Shaping a nanobody against a putative DNA-binding protein from Nocardioidaceae

Target: MNNTRGPAVRLAELPAFDCWHLIESVEISRVAWNGPRGVSVVPVNHVVSDGALWFRTTPYSALALECRGQWVAAEVDSVDPTTRTGWSVVVRGVAELVDAEDVPEHLADFRVWPAGTRNVFVRVDPVEVTGRKLVAPHEG

Starting nanobody: QVQLQESGGGLVQAGGSLRLSCAASGNPVSTLDFGWYRQAPGKEREFVAGIRNGKPSYADSVKGRFTISRDNAKNTVYLQMNSLKPEDTAVYYCAAYDGATRQYYWGQGTQVTVSS

Co-folded model of the target and the binder:
Amino acid sequence: MNNTRGPAVRLAELPAFDCWHLIESVEISRVAWNGPRGVSVVPVNHVVSDGALWFRTTPYSALALECRGQWVAAEVDSVDPTTRTGWSVVVRGVAELVDAEDVPEHLADFRVWPAGTRNVFVRVDPVEVTGRKLVAPHEG
Amino acid sequence: QVQLQESGGGLVQAGGSLRLSCAASGNPVSTLDFGWYRQAPGKEREFVAGIRNGKPSYADSVKGRFTISRDNAKNTVYLQMNSLKPEDTAVYYCAAYDGATRQYYWGQGTQVTVSS
Repeated sequence: MNNTRGPAVRLAELPAFDCWHLIESVEISRVAWNGPRGVSVVPVNHVVSDGALWFRTTPYSALALECRGQWVAAEVDSVDPTTRTGWSVVVRGVAELVDAEDVPEHLADFRVWPAGTRNVFVRVDPVEVTGRKLVAPHEG
Repeated sequence: QVQLQESGGGLVQAGGSLRLSCAASGNPVSTLDFGWYRQAPGKEREFVAGIRNGKPSYADSVKGRFTISRDNAKNTVYLQMNSLKPEDTAVYYCAAYDGATRQYYWGQGTQVTVSS
């Protein structure tokens, strides 16, 4: 069935170990949760630390107001439109709000960036990590 | 710059054991994530085991049979392979990931052959 199409990129499953290195290679996640008006999705800056995913957002964002104790899915990807290759990763877990003074010191730059902006921090301890890679056709 | 050298491969009967070593130079192993990958002929390279933030993880196909460990004093990472099966036959590669530079470093590989 899939072999009846012309040259196509191939999907390969990524082990969780590799997924974390890919998540660390980019700076923006799309985070989804069940909000008061149904499913919400927003882009946010992220960092990986201590085996968890951390987001910086503003104090009155929908994410900050609604995500406490919620299941969230964070999606990260990178796709090269020229080669049609890339990868995507989804992290699922429960989100917790963390006050700025309780953010680990080694994340200090993340905590104060951009300068002068108050930030709310969200930590997601992962329950599930899944990923896929798009690889070029053999003779792309 | 990290350089990796694998050793310990060879021929072994099914049910046997081998221990692979990956000696690192350049950076302390304690500052890096480490993984073992393998590639059988005609197949893609696949993840076998890794240490990230001091925590080991394993591919489902090797859980309970393989153990990854590291020795910071010797700057070396190990893969203990027990209960080997013919399906474990592959070239095994050590890889290091430096999160600060987002760079992977690979060894040259060591052959493991499990006869039935």

The site is a helical patch of the target bearing Phe17, Asp18, Trp20, His21, Glu24 and Ser25, bordered by loop residue Pro15 and strand residues Arg10, Ala12 and Val48. Besides its CDR loops, the binder uses its framework: Tyr37 hydrogen-bonds to target Asp18, Glu44 forms a salt bridge with Arg10, and Phe47 rests on Pro15 and Phe17.

Nothing here is measured; all structures and effects are computed predictions. Numbering is sequential along each chain, without an antibody scheme. Every swap is in the binder, and each mutant is built from and compared with the running best, initially the starting nanobody.

Problem. Asp33 in CDR1 hydrogen-bonds to target His21 and sits near the like-charged Glu24. True or false: swapping aspartate 33 to tyrosine would boost predicted affinity.

Solution. False; predicted affinity drops sharply, and no reliable complex emerges. Removing the repulsion sounds helpful, but a bulky ring probably cannot reproduce the short hydrogen bond to His21.

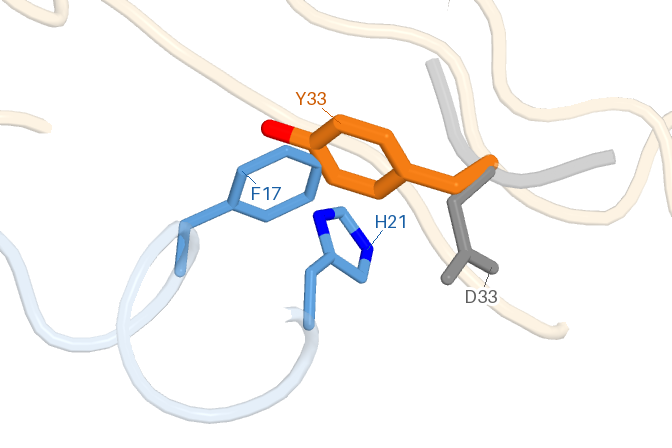
Aspartate 33 to tyrosine, overlaid on the earlier pose by Phe17 and His21, with the old side chain gray, the new one orange and target residues blue. Each close-up shows one of several predicted models, with close polar atoms joined by dashes; some don't hold up in repeat predictions, and the text doesn't count them.

Problem. Tyr104 in CDR3 lies against target His21 and hydrogen-bonds to it. Is tyrosine 104 to glycine neutral for modelled binding?

Solution. No, it is predicted to be highly detrimental, leaving the placement uncertain. Glycine offers neither a ring nor a hydroxyl, and may also loosen the loop.

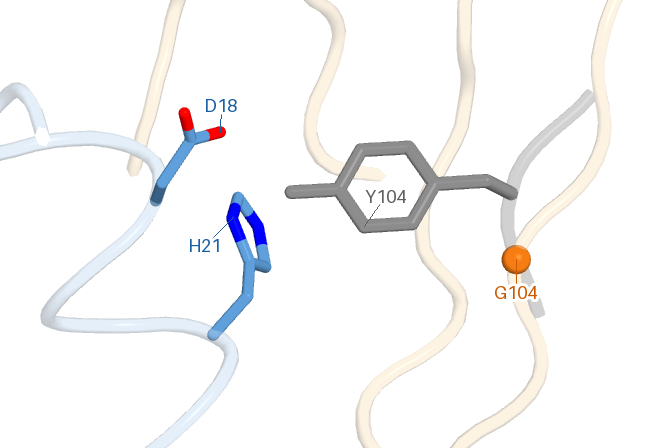
Tyrosine 104 to glycine, with target Asp18 and His21.

Problem. Gly35 in CDR1 just grazes target Phe17. Tell me whether glycine 35 to phenylalanine affects predicted binding.

Solution. It seems to: modelled binding weakens greatly, with no dependable docking. Pairing two aromatic rings is tempting, but the glycine may be what leaves room for Phe17.

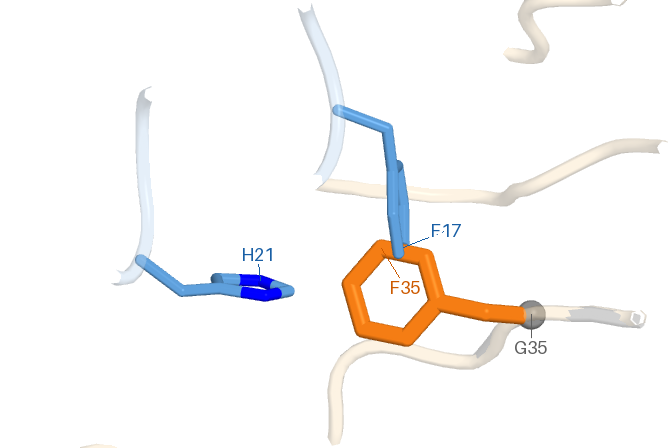
Glycine 35 to phenylalanine, overlaid on the earlier pose by target Phe17 and His21.

Problem. Phe34 in CDR1 and Gly50 in CDR2 each brush target Phe17. True or false: phenylalanine 34 to leucine with glycine 50 to arginine would raise expected affinity.

Solution. False; expected affinity falls steeply, and the binder finds no clear position. Arginine could crowd Phe17 and bury a charge, though this mutant cannot separate the two swaps.

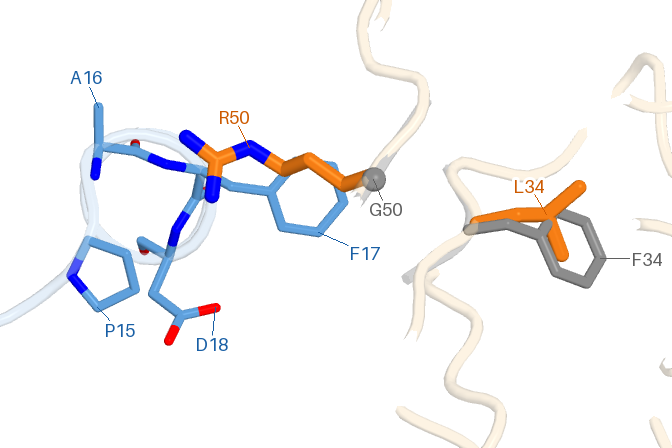
Phenylalanine 34 to leucine and glycine 50 to arginine, overlaid on the earlier pose by target Pro15, Ala16, Phe17 and Asp18.

Problem. Arg102 in CDR3 hydrogen-bonds to the backbone of target Glu24. Is arginine 102 to glutamate a neutral change in the prediction?

Solution. No, it is predicted to be detrimental, and the arrangement becomes doubtful. Glutamate's side chain cannot donate that hydrogen bond, and its charge likely repels Glu24.

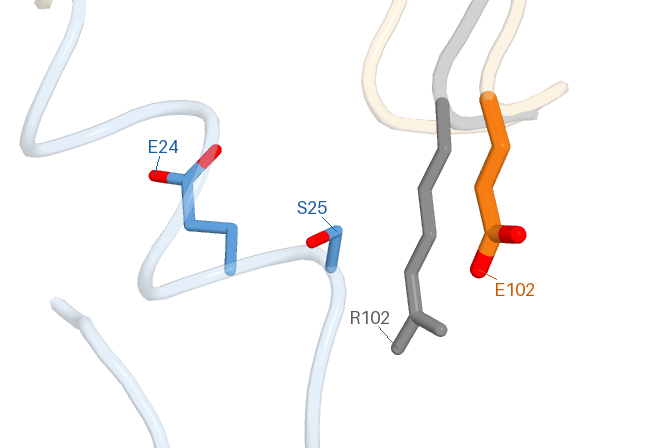
Arginine 102 to glutamate, overlaid on the earlier pose by target Glu24 and Ser25.

Problem. Ile51 in CDR2 has only marginal contact with target Phe17. Tell me whether isoleucine 51 to tryptophan alters computed binding.

Solution. It seems to: computed binding is far weaker, without a credible complex. So slight a contact explains little; tryptophan may distort the nanobody's own packing.

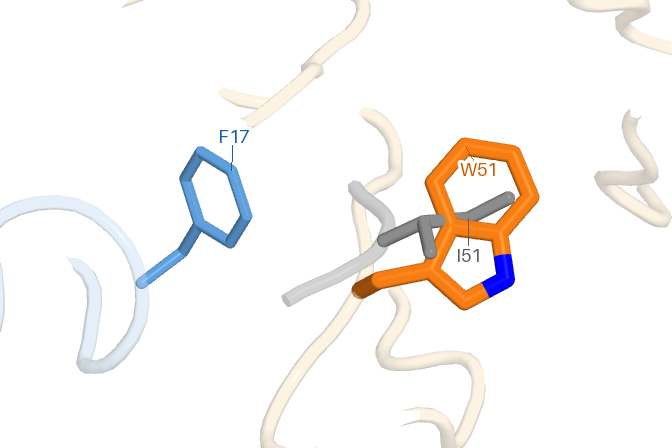
Isoleucine 51 to tryptophan, overlaid on the earlier pose by target Phe17.

Problem. Tyr97 in CDR3 leans on target His21. True or false: tyrosine 97 to valine would boost predicted affinity.

Solution. True, predicted affinity goes up, and this mutant becomes the running best. Valine still touches His21, while binder Tyr104 leaves His21 and hydrogen-bonds to target Asp18. The smaller side chain may let CDR3 settle more comfortably against the helix.

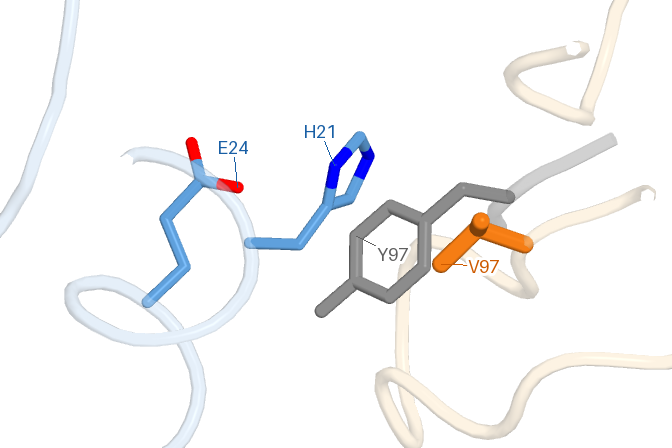
Tyrosine 97 to valine, with target His21 and Glu24.

Problem. Arg52 in CDR2 lies along target Phe17 and Trp20 and forms a salt bridge with Glu24. Is arginine 52 to phenylalanine neutral for expected binding?

Solution. No, it is predicted to be severely detrimental, with no convincing fit. A ring might suit the aromatic neighbours, but it cannot pair with Glu24, which probably matters more.

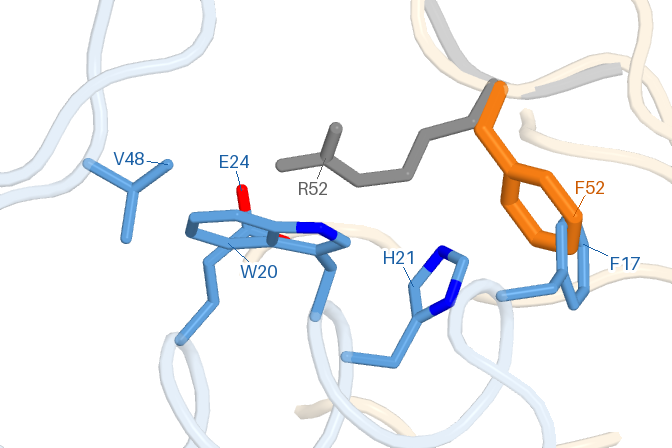
Arginine 52 to phenylalanine, overlaid on the earlier pose by target Phe17, Trp20, His21 and Glu24.

Problem. Binder Arg102 now rests against target Glu24 and Ser25, forming a salt bridge with the former. Tell me whether arginine 102 to lysine affects modelled binding.

Solution. It seems to: modelled binding improves, and Lys102 joins Val97 in the running best. Lysine keeps those contacts, and binder Tyr104 regains its packing against His21. The charge that glutamate reversed is preserved here, perhaps in a slimmer form that fits more easily.

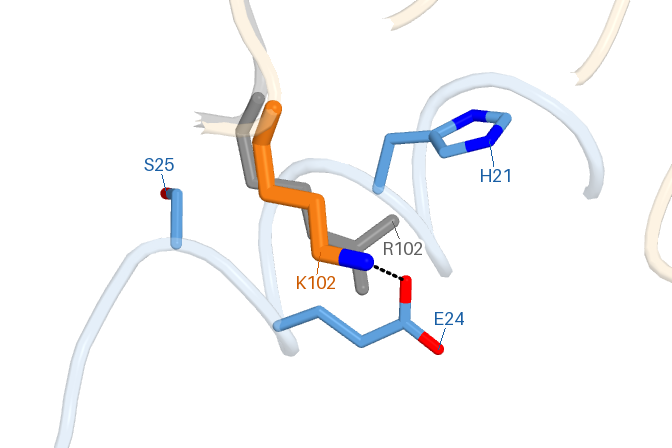
Arginine 102 to lysine, with target His21, Glu24 and Ser25.

Problem. Binder Asp33 now touches target Phe17 and His21, hydrogen-bonding to the latter, while Gly35 skims Phe17. True or false: aspartate 33 to histidine with glycine 35 to arginine would raise computed affinity.

Solution. False; computed affinity plunges, and the docking is unresolved. Either swap could be responsible, since both add bulk where a larger residue has already fared badly.

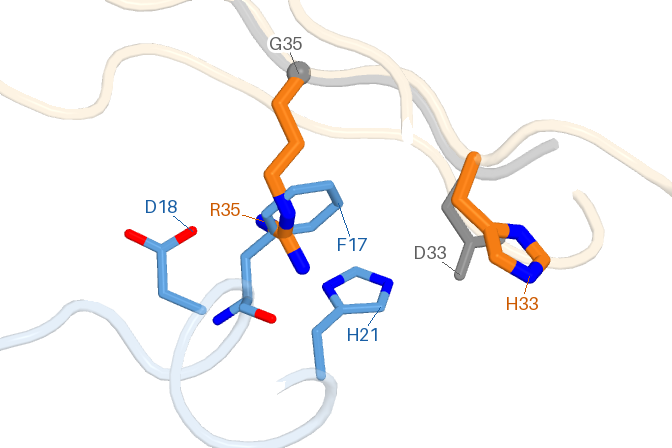
Aspartate 33 to histidine and glycine 35 to arginine, overlaid on the earlier pose by target Phe17, Asp18 and His21.

Problem. Binder Phe34 makes only glancing contact with target Phe17. Is phenylalanine 34 to asparagine neutral for predicted binding?

Solution. Yes, about neutral in the prediction, so the running best stands. Asparagine touches Phe17 just as faintly, suggesting that this side chain contributes little to the interface.

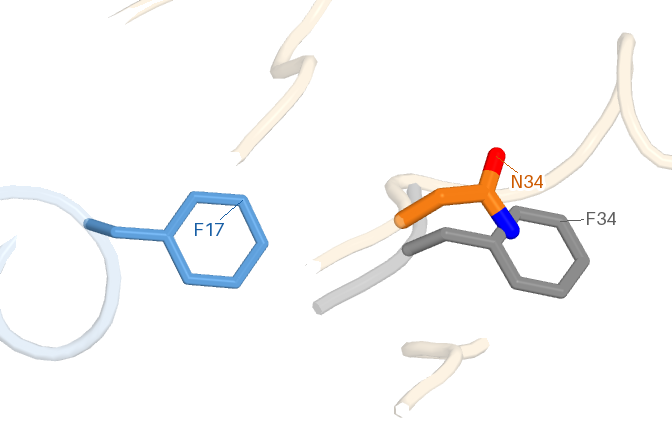
Phenylalanine 34 to asparagine, with target Phe17.

Problem. Binder Gly50 sits just within reach of target Phe17. Tell me whether glycine 50 to valine changes expected binding.

Solution. It seems to: expected binding weakens drastically, and no trustworthy complex forms. Even valine appears too large here, which suggests that arginine at 50 could have sufficed to spoil the earlier double mutant.

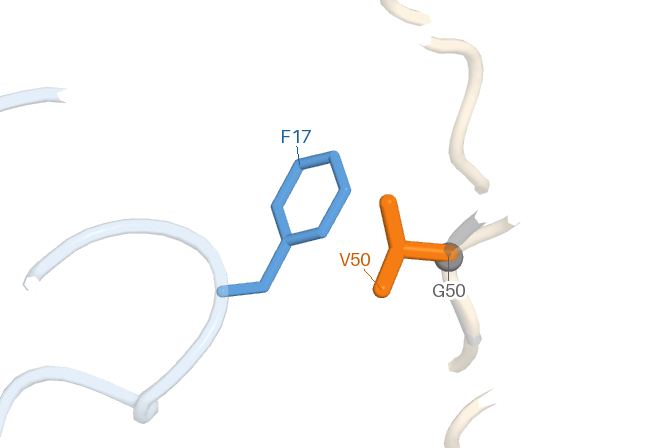
Glycine 50 to valine, overlaid on the earlier pose by target Phe17.

Problem. Binder Gly35 still borders target Phe17. True or false: glycine 35 to tyrosine would boost modelled affinity.

Solution. False; modelled affinity goes far down, with no settled placement. Tyrosine fares like phenylalanine, as crowding of Phe17 would imply.

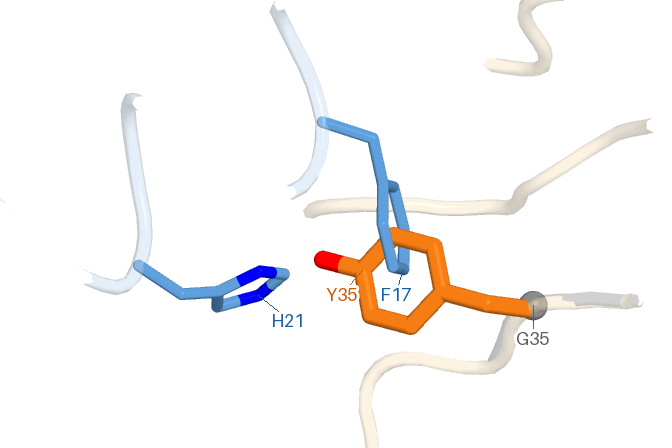
Glycine 35 to tyrosine, overlaid on the earlier pose by target Phe17 and His21.

Problem. Binder Tyr104 now hydrogen-bonds to target Asp18 and lies against His21. Is tyrosine 104 to leucine neutral for computed binding?

Solution. No, the computed effect is strongly detrimental, and the binder's position is unclear. Leucine supplies nonpolar bulk that glycine lacks, yet both lose badly, so the hydroxyl, the flat ring or both probably matter.

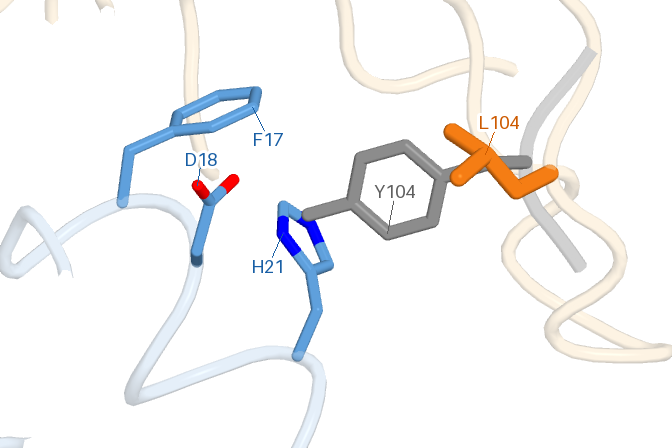
Tyrosine 104 to leucine, overlaid on the earlier pose by target Phe17, Asp18 and His21.

Problem. Binder Arg52 now spans target Phe17, Trp20 and His21 and pairs with Glu24. Tell me whether arginine 52 to lysine affects predicted binding.

Solution. It doesn't appear to, and the running best keeps arginine. Lysine makes the same contacts, salt bridge included, although binder Asp33 and Val97 slip off Phe17. A long chain with a positive tip seems sufficient.

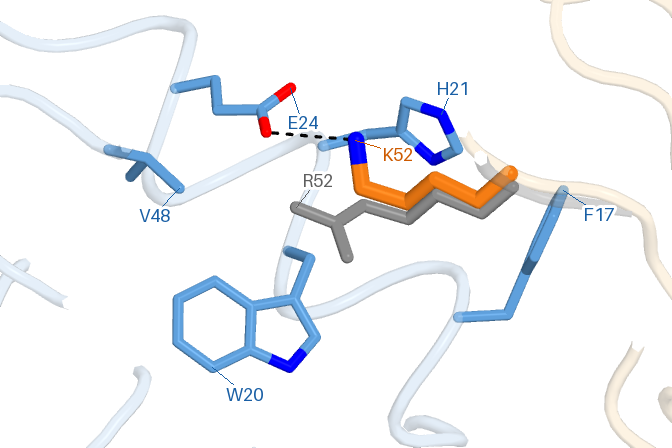
Arginine 52 to lysine, with target Phe17, Trp20, His21 and Glu24.

Problem. Binder Ile51 scarcely meets target Phe17, whereas Arg52 covers the aromatic patch and reaches Glu24. True or false: isoleucine 51 to leucine with arginine 52 to methionine would raise expected affinity.

Solution. False; expected affinity falls heavily, and no firm pose results. Methionine is long but uncharged, so the missing salt bridge is a plausible cause, though leucine may contribute.

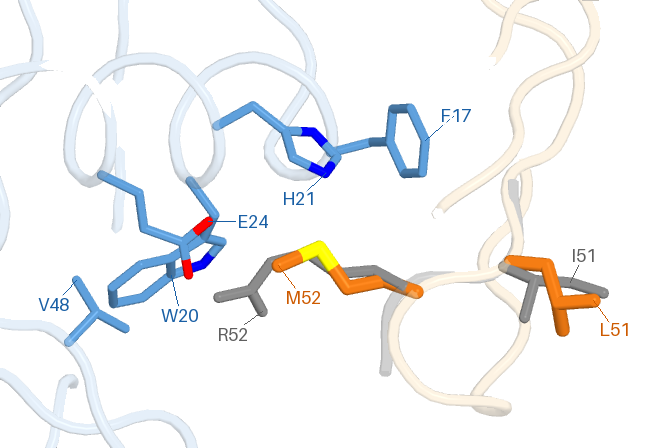
Isoleucine 51 to leucine and arginine 52 to methionine, overlaid on the earlier pose by target Phe17, Trp20, His21 and Glu24.

Problem. Binder Arg52 retains its packing and its bridge to target Glu24. Is arginine 52 to asparagine neutral for modelled binding?

Solution. No, it is predicted to be detrimental. Asparagine touches Phe17 and Trp20 and hydrogen-bonds to His21 and the Phe17 backbone, which may cushion the loss. But the salt bridge disappears, binder Asp33 sits near the like-charged Glu24, and binder Tyr37 and Tyr104 lose their packing on Asp18 and His21, respectively. A positive charge at 52 may therefore also offset repulsion between the two acids.

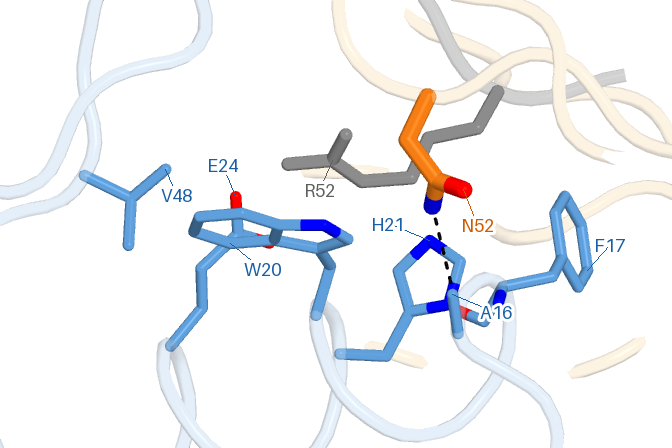
Arginine 52 to asparagine, with target Phe17, Trp20, His21 and Glu24.

Problem. Thr31 in CDR1 and Ala100 in CDR3 make no lasting contact with the target. Tell me whether threonine 31 to asparagine with alanine 100 to valine affects computed binding.

Solution. It seems to: computed binding improves, and both swaps enter the running best. Neither new residue holds a steady target contact, so contacts do not explain the gain. Loop shape may be involved, and neither swap can be credited alone.

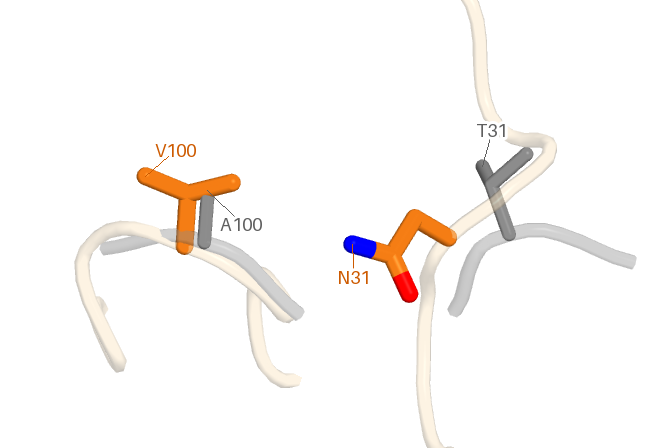
Threonine 31 to asparagine and alanine 100 to valine, with no target residue near enough to draw.

The best design overall carries Asn31, Val97, Val100 and Lys102. It is predicted to bind far better than the starting nanobody, though confidence in its interface is only moderate.

Final nanobody: QVQLQESGGGLVQAGGSLRLSCAASGNPVSNLDFGWYRQAPGKEREFVAGIRNGKPSYADSVKGRFTISRDNAKNTVYLQMNSLKPEDTAVYYCAAVDGVTKQYYWGQGTQVTVSS

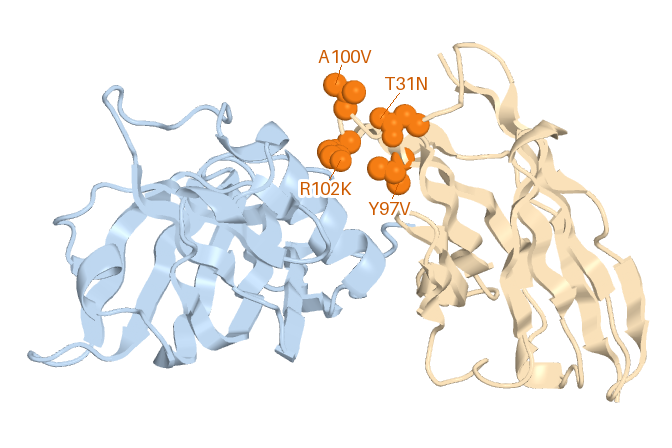
The final complex, with the target pale blue, the binder pale orange and the changed side chains as orange spheres.

What does this target want? The predictions favor positive side chains around its Glu24: arginine or lysine at binder position 52, long enough to lie across Phe17, Trp20 and His21, and lysine at 102. They favor aspartate at 33 to hydrogen-bond with His21, a compact valine at 97 against Phe17 and His21, and tyrosine at 104 to reach Asp18. Framework Tyr37, Glu44 and Phe47 keep their contacts with Asp18, Arg10 and the Pro15 and Phe17 surface, although no swap tests them.

The predictions also favor leaving room for target Phe17, with glycine at binder positions 35 and 50, while position 34 appears more forgiving. They argue against bulky rings at 33 or 51, an uncharged residue at 52, an acid at 102, and giving up the tyrosine at 104.